A binder for bacterial small ribosomal subunit protein uS5 faces a mixed surface, where nonpolar side chains lie among lysines, arginines and glutamates. Covering the greasy parts can strip water from nearby charges, which then need new partners.

Target sequence: MIEIRRVTKVTKGGKRLKFRAVIACGNQKGEAGFGVGKASEVPEAIRKAREKANRNRMRISLKGTTIKSSVDAKYGASYVILKPAPKGHGLVAGKTMRAILEVFGVRDAVCKVIGSTSTINVLNATCKALKFMELKENKSVENPQS

Starting 86-residue minibinder: STIMKLFNLLRNGNLSEEIFDKLVDEFADEFIEKLKKKHPDISDERLKKIKEKLKEAVKETFREFKKQGYLPAIIPMDAEEDDDHH

Here is the predicted structure of the unmutated complex.
């Protein structure tokens, strides 16, 4: 995911542009990285976001083309809900959540955002939900049933 | 998605550098159109420079992540504003 957003800073002698880049990258096999960068020039904002995406990676366990379980999470004013879907259902999600799940390799899921749809809040909420999904799965594996 | 389908074609060895370049150009045009609407006083020459720098940085990012076995997602720049956070 690459989102470039301009932030204006008013200075004496002219207008200055400031840009924000949001990058998501992944191997489509359950591993992804995410980064945000800000700079006065577009290439520098993208470079900073790329560098952060390289450092800030997470891994999730996929169930084929979908997520393993239903999860939700809140971050700031954003509340996200993610549910598994059968193969062939498709990815029903808004732009930000779609991009995040696509870089992980999720092709089938049903996703919803309640509240703020800002890119940063939705990104953080979605990553938080996926981390909860992994913790929940680890607990299930560690508690074998009789 | 349409973008994910085209991206998988590139990854699977169905080389479409022209389609990739077209998508990057389209992404950059969308950003430039939004920038021009918000700031109509920015010169066409400066907008052209910003567009070319943006395209080059996006391509570089794709090449770097592709070497790692990673692919970035391309998202239109019409994502919601978040300017009320300071």
């Amino acid at each position: 995911m690459i989102e470039i957003r301009r932030v204006t800073k008013v200075t004496k002698g002219g207008k200055r542009l400031k840009f924000r880049a949001v990058i998501a990258c992944g191997n489509q096999k359950g591993e992804a990285g995410f980064g945000v960068g800000k700079a006065s020039e577009v290439p520098e904002a993208i470079r900073k976001a790329r560098e952060k995406a390289n450092r800030n990676r997470m891994r999730i366990s996929l169930k084929g083309t979908t997520i393993k379980s239903s999860v939700d999470a809140k971050y700031g004013a954003s509340y996200v809900i993610l549910k598994p879907a059968p193969k062939g259902h498709g990815l029903v999600a808004g732009k930000t959540m779609r991009a995040i799940l696509e870089v992980f390799g999720v092709r089938d899921a049903v996703c919803k955002v309640i509240g703020s749809t800002s890119t940063i809040n939705v990104l953080n909420a979605t990553c938080k939900a996926l981390k909860f999904m992994e913790l929940k799965e680890n607990k299930s594996v560690e508690n074998p049933q009789s | 998605s349409t973008i994910m389908k085209l991206f998988n074609l590139l990854r699977n060895g169905n080389l479409s550098e022209e389609i990739f370049d077209k998508l990057v150009d389209e992404f950059a045009d969308e950003f430039i159109e939004k920038l021009k609407k918000k700031h109509p006083d920015i010169s066409d020459e400066r907008l052209k420079k910003i567009k070319e720098k943006l395209k080059e940085a996006v391509k570089e990012t794709f090449r770097e992540f592709k070497k790692q076995g990673y692919l970035p997602a391309i998202i239109p720049m019409d994502a919601e504003e978040d300017d009320d956070h300071h």

Every structure and change in binding here comes from computation, not experiment. Each mutant is built on the parent sequence, the best design so far. Residues belong to the binder unless marked as the target's.

## Mutant 1

Q: V58 in helix 3 grazes target I46, while strand residue A73 pairs backbones with target A24 and rests on target A99. Assume V58→K + A73→K is introduced. Is binding predicted to drop?

A: Yes, it is predicted to drop sharply. K58 finds no steady partner, while K73 keeps the pairing and adds a salt bridge to target E102. Fitting lysine against target A99 and V103 may cost more than that bridge repays, though either mutation could be responsible.

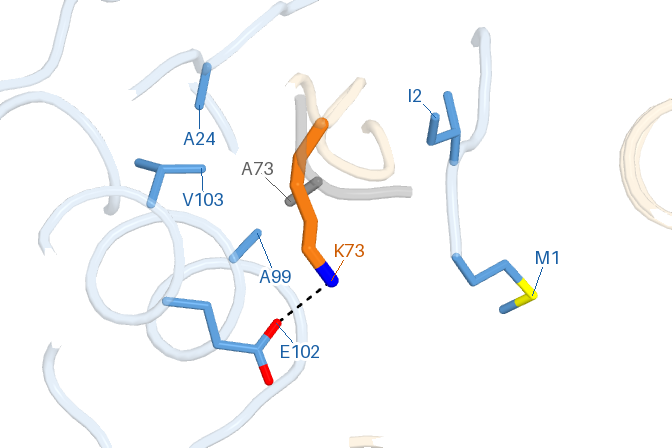
A73→K near target A24, A99 and E102, with the old side chain gray, the new one orange and target residues blue. The close-ups each come from a single predicted structure, whose polar contacts are dashed; the discussion ignores those that don't recur across predictions.

## Mutant 2

Q: S1 has no steady contact, E60 in helix 3 brushes target R50, and strand residue M77 lies against target E3 and I4. Would one expect S1→E + E60→A + M77→R to bind less well than the parent sequence?

A: Yes, much weaker binding is expected. A60 loses contact. R77 bonds to target E3 and T119 but leaves target I4 and approaches target R5, where repulsion may offset the gains.

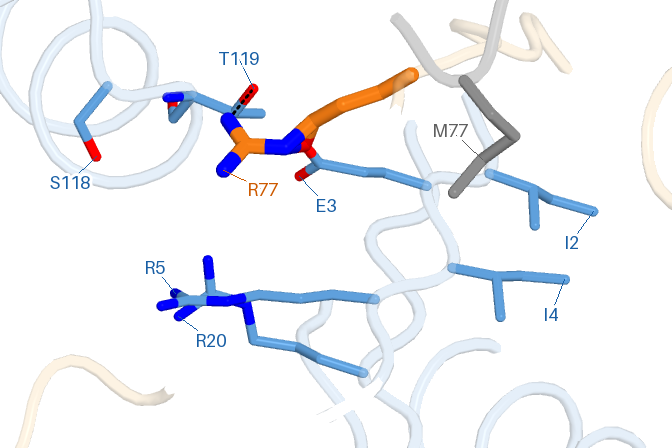
M77→R among target E3, I4, R5 and T119.

## Mutant 3

Q: R11 in helix 1 skims target Q28, K38 in helix 2 has no steady partner, and strand residue D78 grazes target K95. Is predicted binding lower or higher after R11→E + K38→E + D78→A?

A: Lower. E11 still skims target Q28, and the other two make no lasting contact. These small differences do not explain the loss.

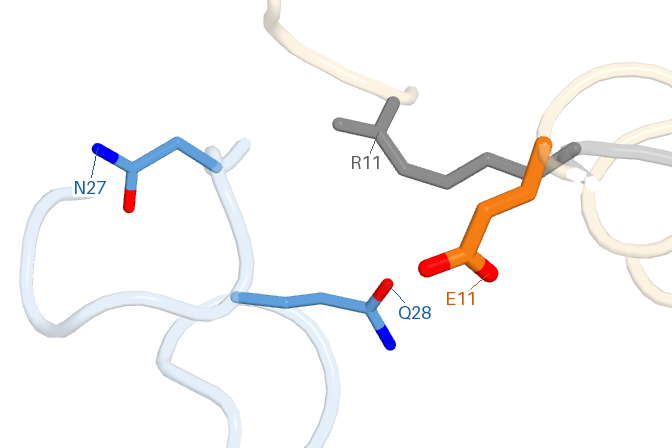
R11→E beside target N27 and Q28.

## Mutant 4

Q: F31 in helix 2 covers target I4 and F19, loop residue D41 forms a salt bridge with target K15, and strand residue E80 is unengaged. True or false: F31→H + D41→Q + E80→D weakens predicted binding.

A: True, by a wide margin. H31 only grazes target I4, Q41 loses the bridge, and D80 makes glancing contacts. Losing nonpolar cover and a charge pair together is the likely cause.

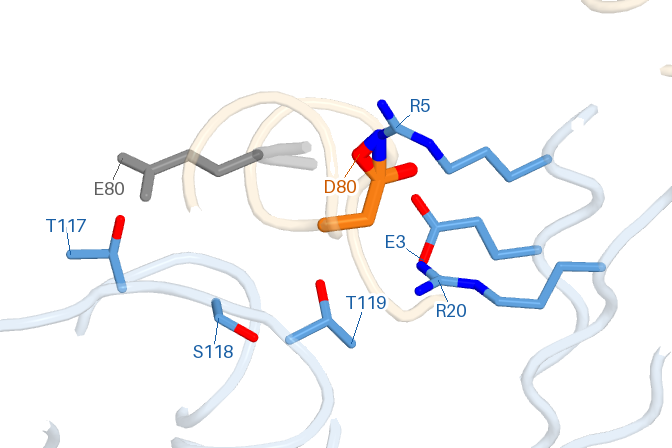
E80→D near target E3, R5, S118 and T119.

## Mutant 5

Q: L54 in helix 3 touches target V42. On the strand, M77 meets target E3 and I4, and A79 brushes target E3 and T119. Given L54→I + M77→Q + A79→E, is binding predicted to drop?

A: Yes, a drop is predicted. I54 and Q77 keep those partners, Q77 adds a hydrogen bond, and E79 grazes target R5. Indirect losses may matter more: I42 leaves target L17, and K53 loses its bridge to target E41.

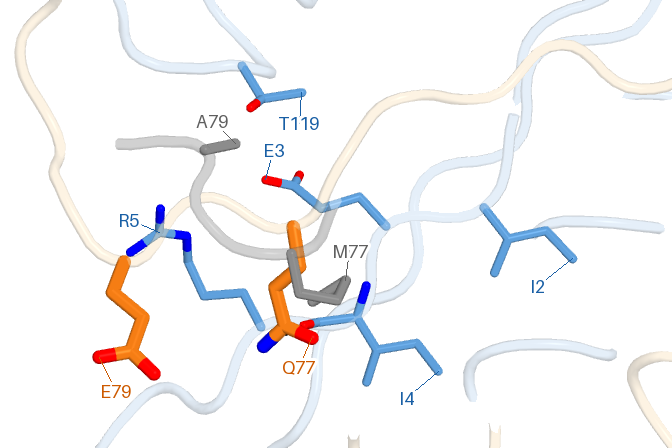
M77→Q + A79→E beside target E3, I4 and R5.

## Mutant 6

Q: L35 in helix 2 lacks a steady contact, L54 touches target V42, and loop residue G69 skims target G26 and N27. Is weaker binding expected from L35→I + L54→M + G69→N?

A: No, comparable binding is predicted, and the parent sequence stays. I35 just reaches target F19, while M54 and N69 preserve the old contacts, suggesting some tolerance here.

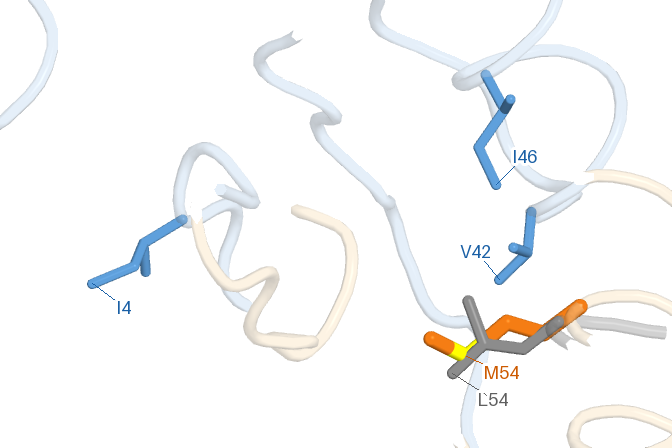
L54→M with target I4, V42 and I46.

## Mutant 7

Q: E60 lightly contacts target R50, and G69 skims target G26 and N27. Is modelled binding lower or higher after E60→K + G69→P?

A: Lower. K60 puts a positive charge near target R50, probably repelling it. P69 keeps the light contacts, although proline could strain the loop.

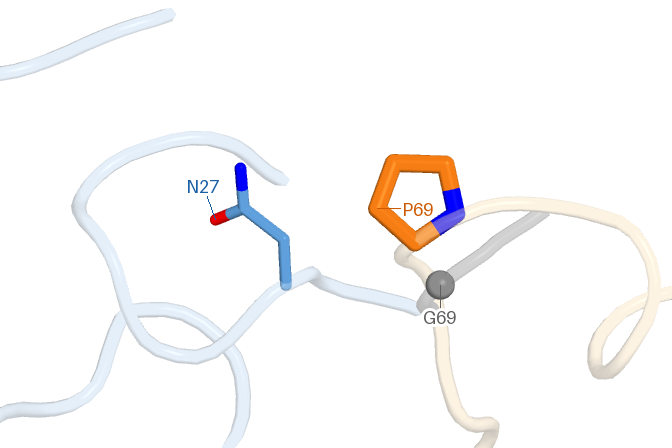
G69→P beside target N27.

## Mutant 8

Q: N8 in helix 1 and I19 in helix 2 have no steady partners. Loop residue Y70 lies across target C25, G26 and N27 and hydrogen-bonds to target E31 and R57. True or false: N8→Y + I19→L + Y70→M is predicted to bind less well.

A: False; predicted binding improves, and this becomes the parent sequence. Y8 leans on target E102 and hydrogen-bonds to it, L19 stays unengaged, and M70 keeps most of tyrosine's contacts without its hydrogen bonds. E60 and E81 gain salt bridges to target R50 and R20, respectively. The new bonds may help, but no single mutation can take credit.

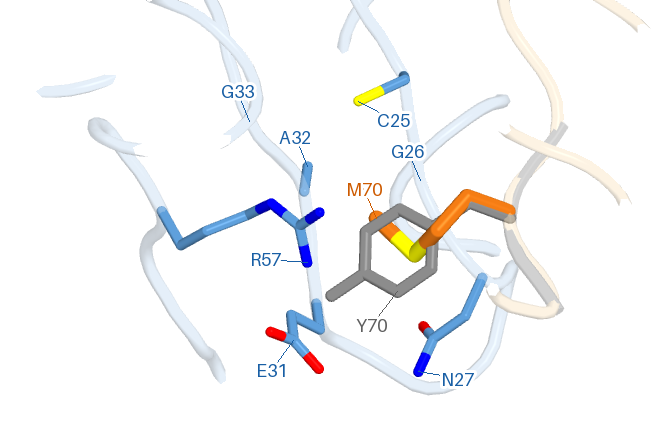
Y70→M among target C25, G26, N27, E31 and R57.

## Mutant 9

Q: Loop residue H39 hydrogen-bonds to target R6, M70 covers target C25, G26, N27 and R57, and strand residue P72 brushes target M1, A24 and C25. Suppose H39→Q + M70→Q + P72→V is made. Is binding predicted to fall?

A: Yes, it is predicted to fall. Q39 loses its hydrogen bond, and V72 changes little. Q70 hydrogen-bonds to target G26 and R57 but leaves target C25, which both tyrosine and methionine cover. That lost cover, along with lost helix 1 contacts, may explain the decline.

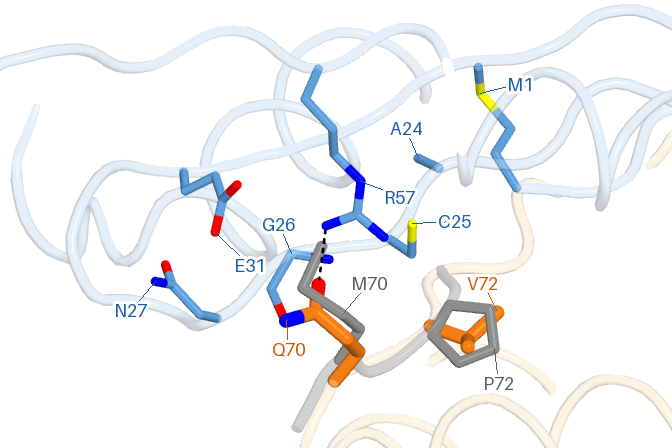
M70→Q + P72→V near target A24, C25, G26 and R57.

## Mutant 10

Q: In helix 1, F7 sits against target Q28, E102 and V103, and R11 now pairs with target E102. E80 is unengaged. Would one expect F7→L + R11→L + E80→G to bind less well?

A: Yes, weaker binding is expected. G80 gains a backbone hydrogen bond to target R5, but neither leucine holds a contact, and Y8 loses its hydrogen bond. Helix 1 seems to loosen its grip.

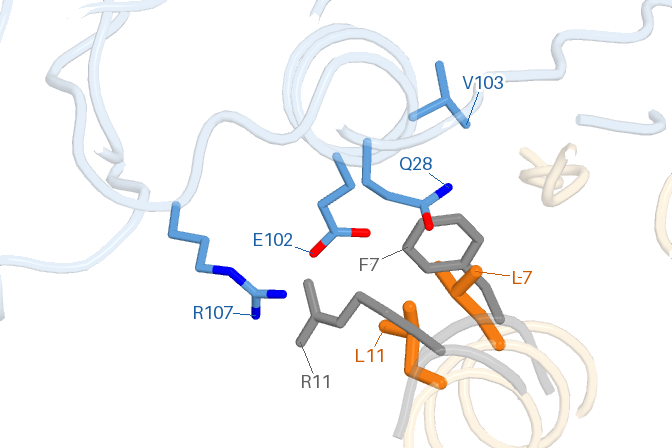
F7→L + R11→L with target Q28, E102, V103 and R107.

## Mutant 11

Q: F31 covers target I4 and F19, and M77 touches target E3. Is computed binding lower or higher after F31→A + M77→G?

A: Lower. A31 loses contact, and G77 only skims target M1 and T119. Removing both large side chains probably leaves the interface underfilled.

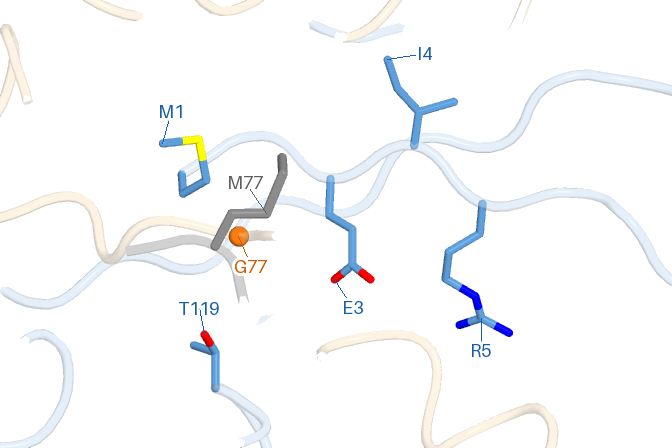
M77→G near target M1, E3 and T119.

## Mutant 12

Q: On the strand, P76 rests on target K95, and E81 forms salt bridges with target R5 and R20. True or false: with P76→V + E81→L, predicted binding falls below that of the parent sequence.

A: False; it is predicted to rise, and both mutations carry forward. The binder shifts position, V76 and I74 pair backbones with target V22 and A24, and L81 meets target K15. Proline lacks an amide hydrogen, so replacing it plausibly permits more strand pairing, though the two mutations are not tested separately.

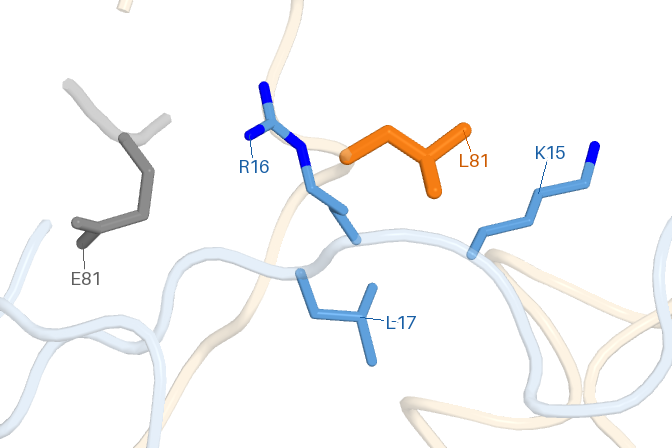
E81→L near target K15, R16 and L17, with the old binder overlaid on the new pose.

## Mutant 13

Q: R63 in helix 3 has no steady partner. V76 and D78 pair backbones with target V22 and R20, and D78 also forms a salt bridge with that arginine. Assume R63→Y + V76→Q + D78→E is introduced. Is binding predicted to drop?

A: No, it is predicted to rise, making this the parent sequence. Y63 stays unengaged, the pairings and bridge survive, and Q76 adds a hydrogen bond to target T119. Glutamine's longer, polar side chain may contribute, but its effect is not isolated.

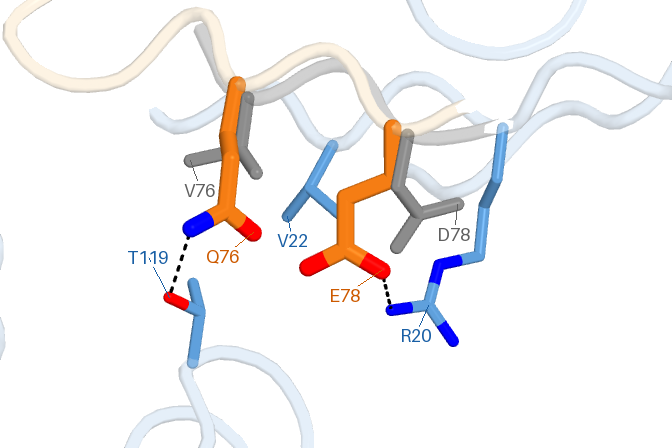
V76→Q + D78→E with target R20, V22 and T119.

## Mutant 14

Q: F7 contacts target Q28, E102 and V103, F31 meets target F19, and strand residue I75 brushes target V22 and I23. Is weaker binding to be expected from F7→M + F31→W + I75→P?

A: Yes, far weaker binding is predicted. W31 still meets target F19, but M7 only grazes target Q28, and M4 and Y8 lose contacts. P75 touches lightly. A loosened helix 1 and a proline within the strand are both plausible causes.

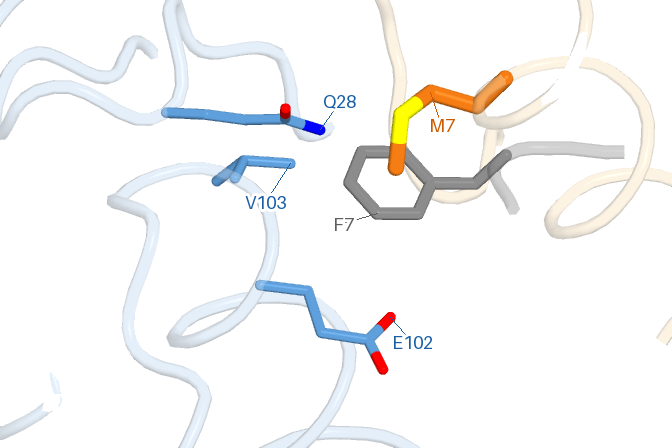
F7→M beside target Q28, E102 and V103.

## Mutant 15

Q: In helix 3, F65 covers target I23, C25 and R50, and Q68 hydrogen-bonds to target N54 and R57. Strand residue L71 pairs with target G26. Is predicted binding lower or higher after F65→N + Q68→R + L71→F?

A: Much lower. N65 trades the ring's contacts for a hydrogen bond to target N54, and R68 loses glutamine's bonds. F71 keeps its pairing and reaches target Q28. Uncovering the nonpolar patch probably contributes.

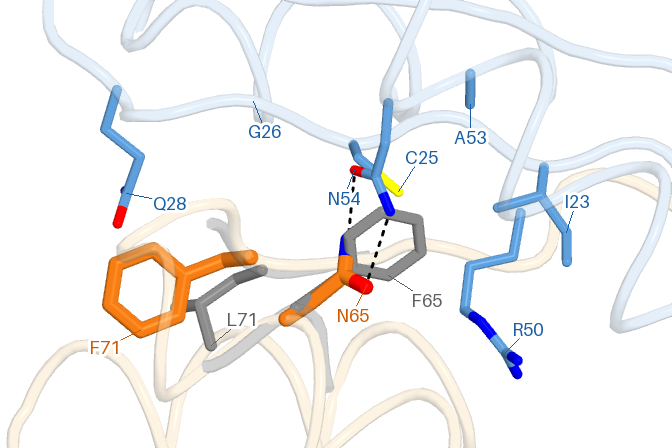
F65→N + L71→F among target I23, C25, Q28, R50 and N54.

## Mutant 16

Q: In the loops, D41 forms a salt bridge with target K15, I42 touches target L17, and D84 is unengaged. True or false: D41→W + I42→Y + D84→T weakens modelled binding.

A: True, and greatly. Both rings keep the same neighbours and T84 stays free, but the bridge disappears and R46 leaves target L17. Lost charge pairing and added bulk may both matter.

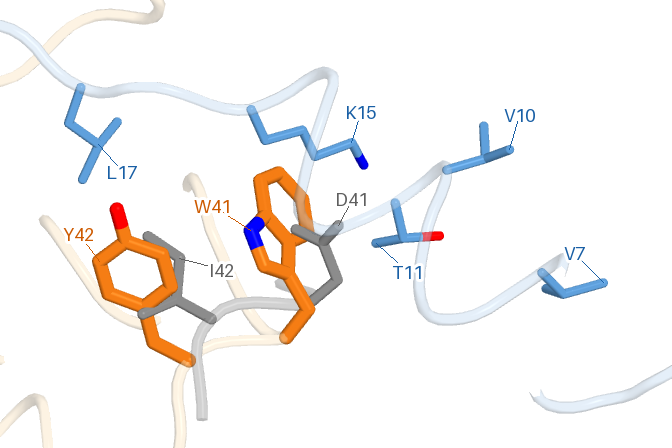
D41→W + I42→Y near target K15 and L17.

## The resulting design

Mutant 13 is the best overall, predicted to bind far better than the start, with a confidently modelled interface. It carries N8→Y + I19→L + R63→Y + Y70→M + P76→Q + D78→E + E81→L.

Final sequence: STIMKLFYLLRNGNLSEELFDKLVDEFADEFIEKLKKKHPDISDERLKKIKEKLKEAVKETFYEFKKQGMLPAIIQMEAELDDDHH

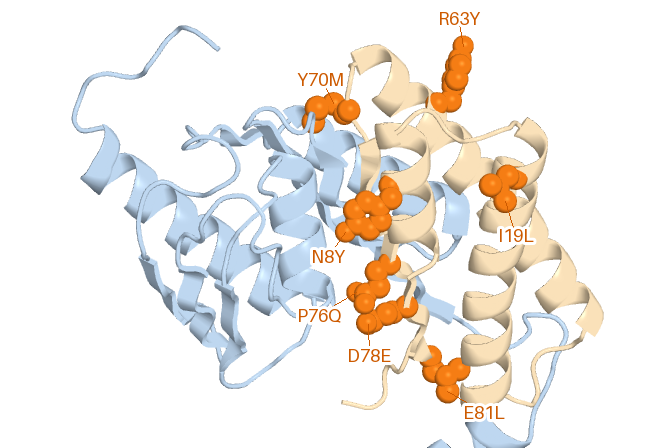
The final complex, with the target pale blue, the binder pale orange and side chains that differ from the start as orange spheres.

Because mutations come in groups, preferences at single positions are inferences. The predictions favor a strand, roughly binder positions 71 to 82, that pairs backbones along target R16 to G26, with a polar Q76 reaching target T119. They favor phenylalanine at 7, 31 and 65, methionine at 77, and a large, mostly nonpolar residue at 70. Around these, they favor complementary partners: Y8 and R11 for target E102, D41 for target K15, E60 and E64 for target R50, and E78 for target R20.

They disfavor shrinking the nonpolar anchors or making them polar, placing proline mid-strand, putting lysine at 73, and bringing positive charge near target R50.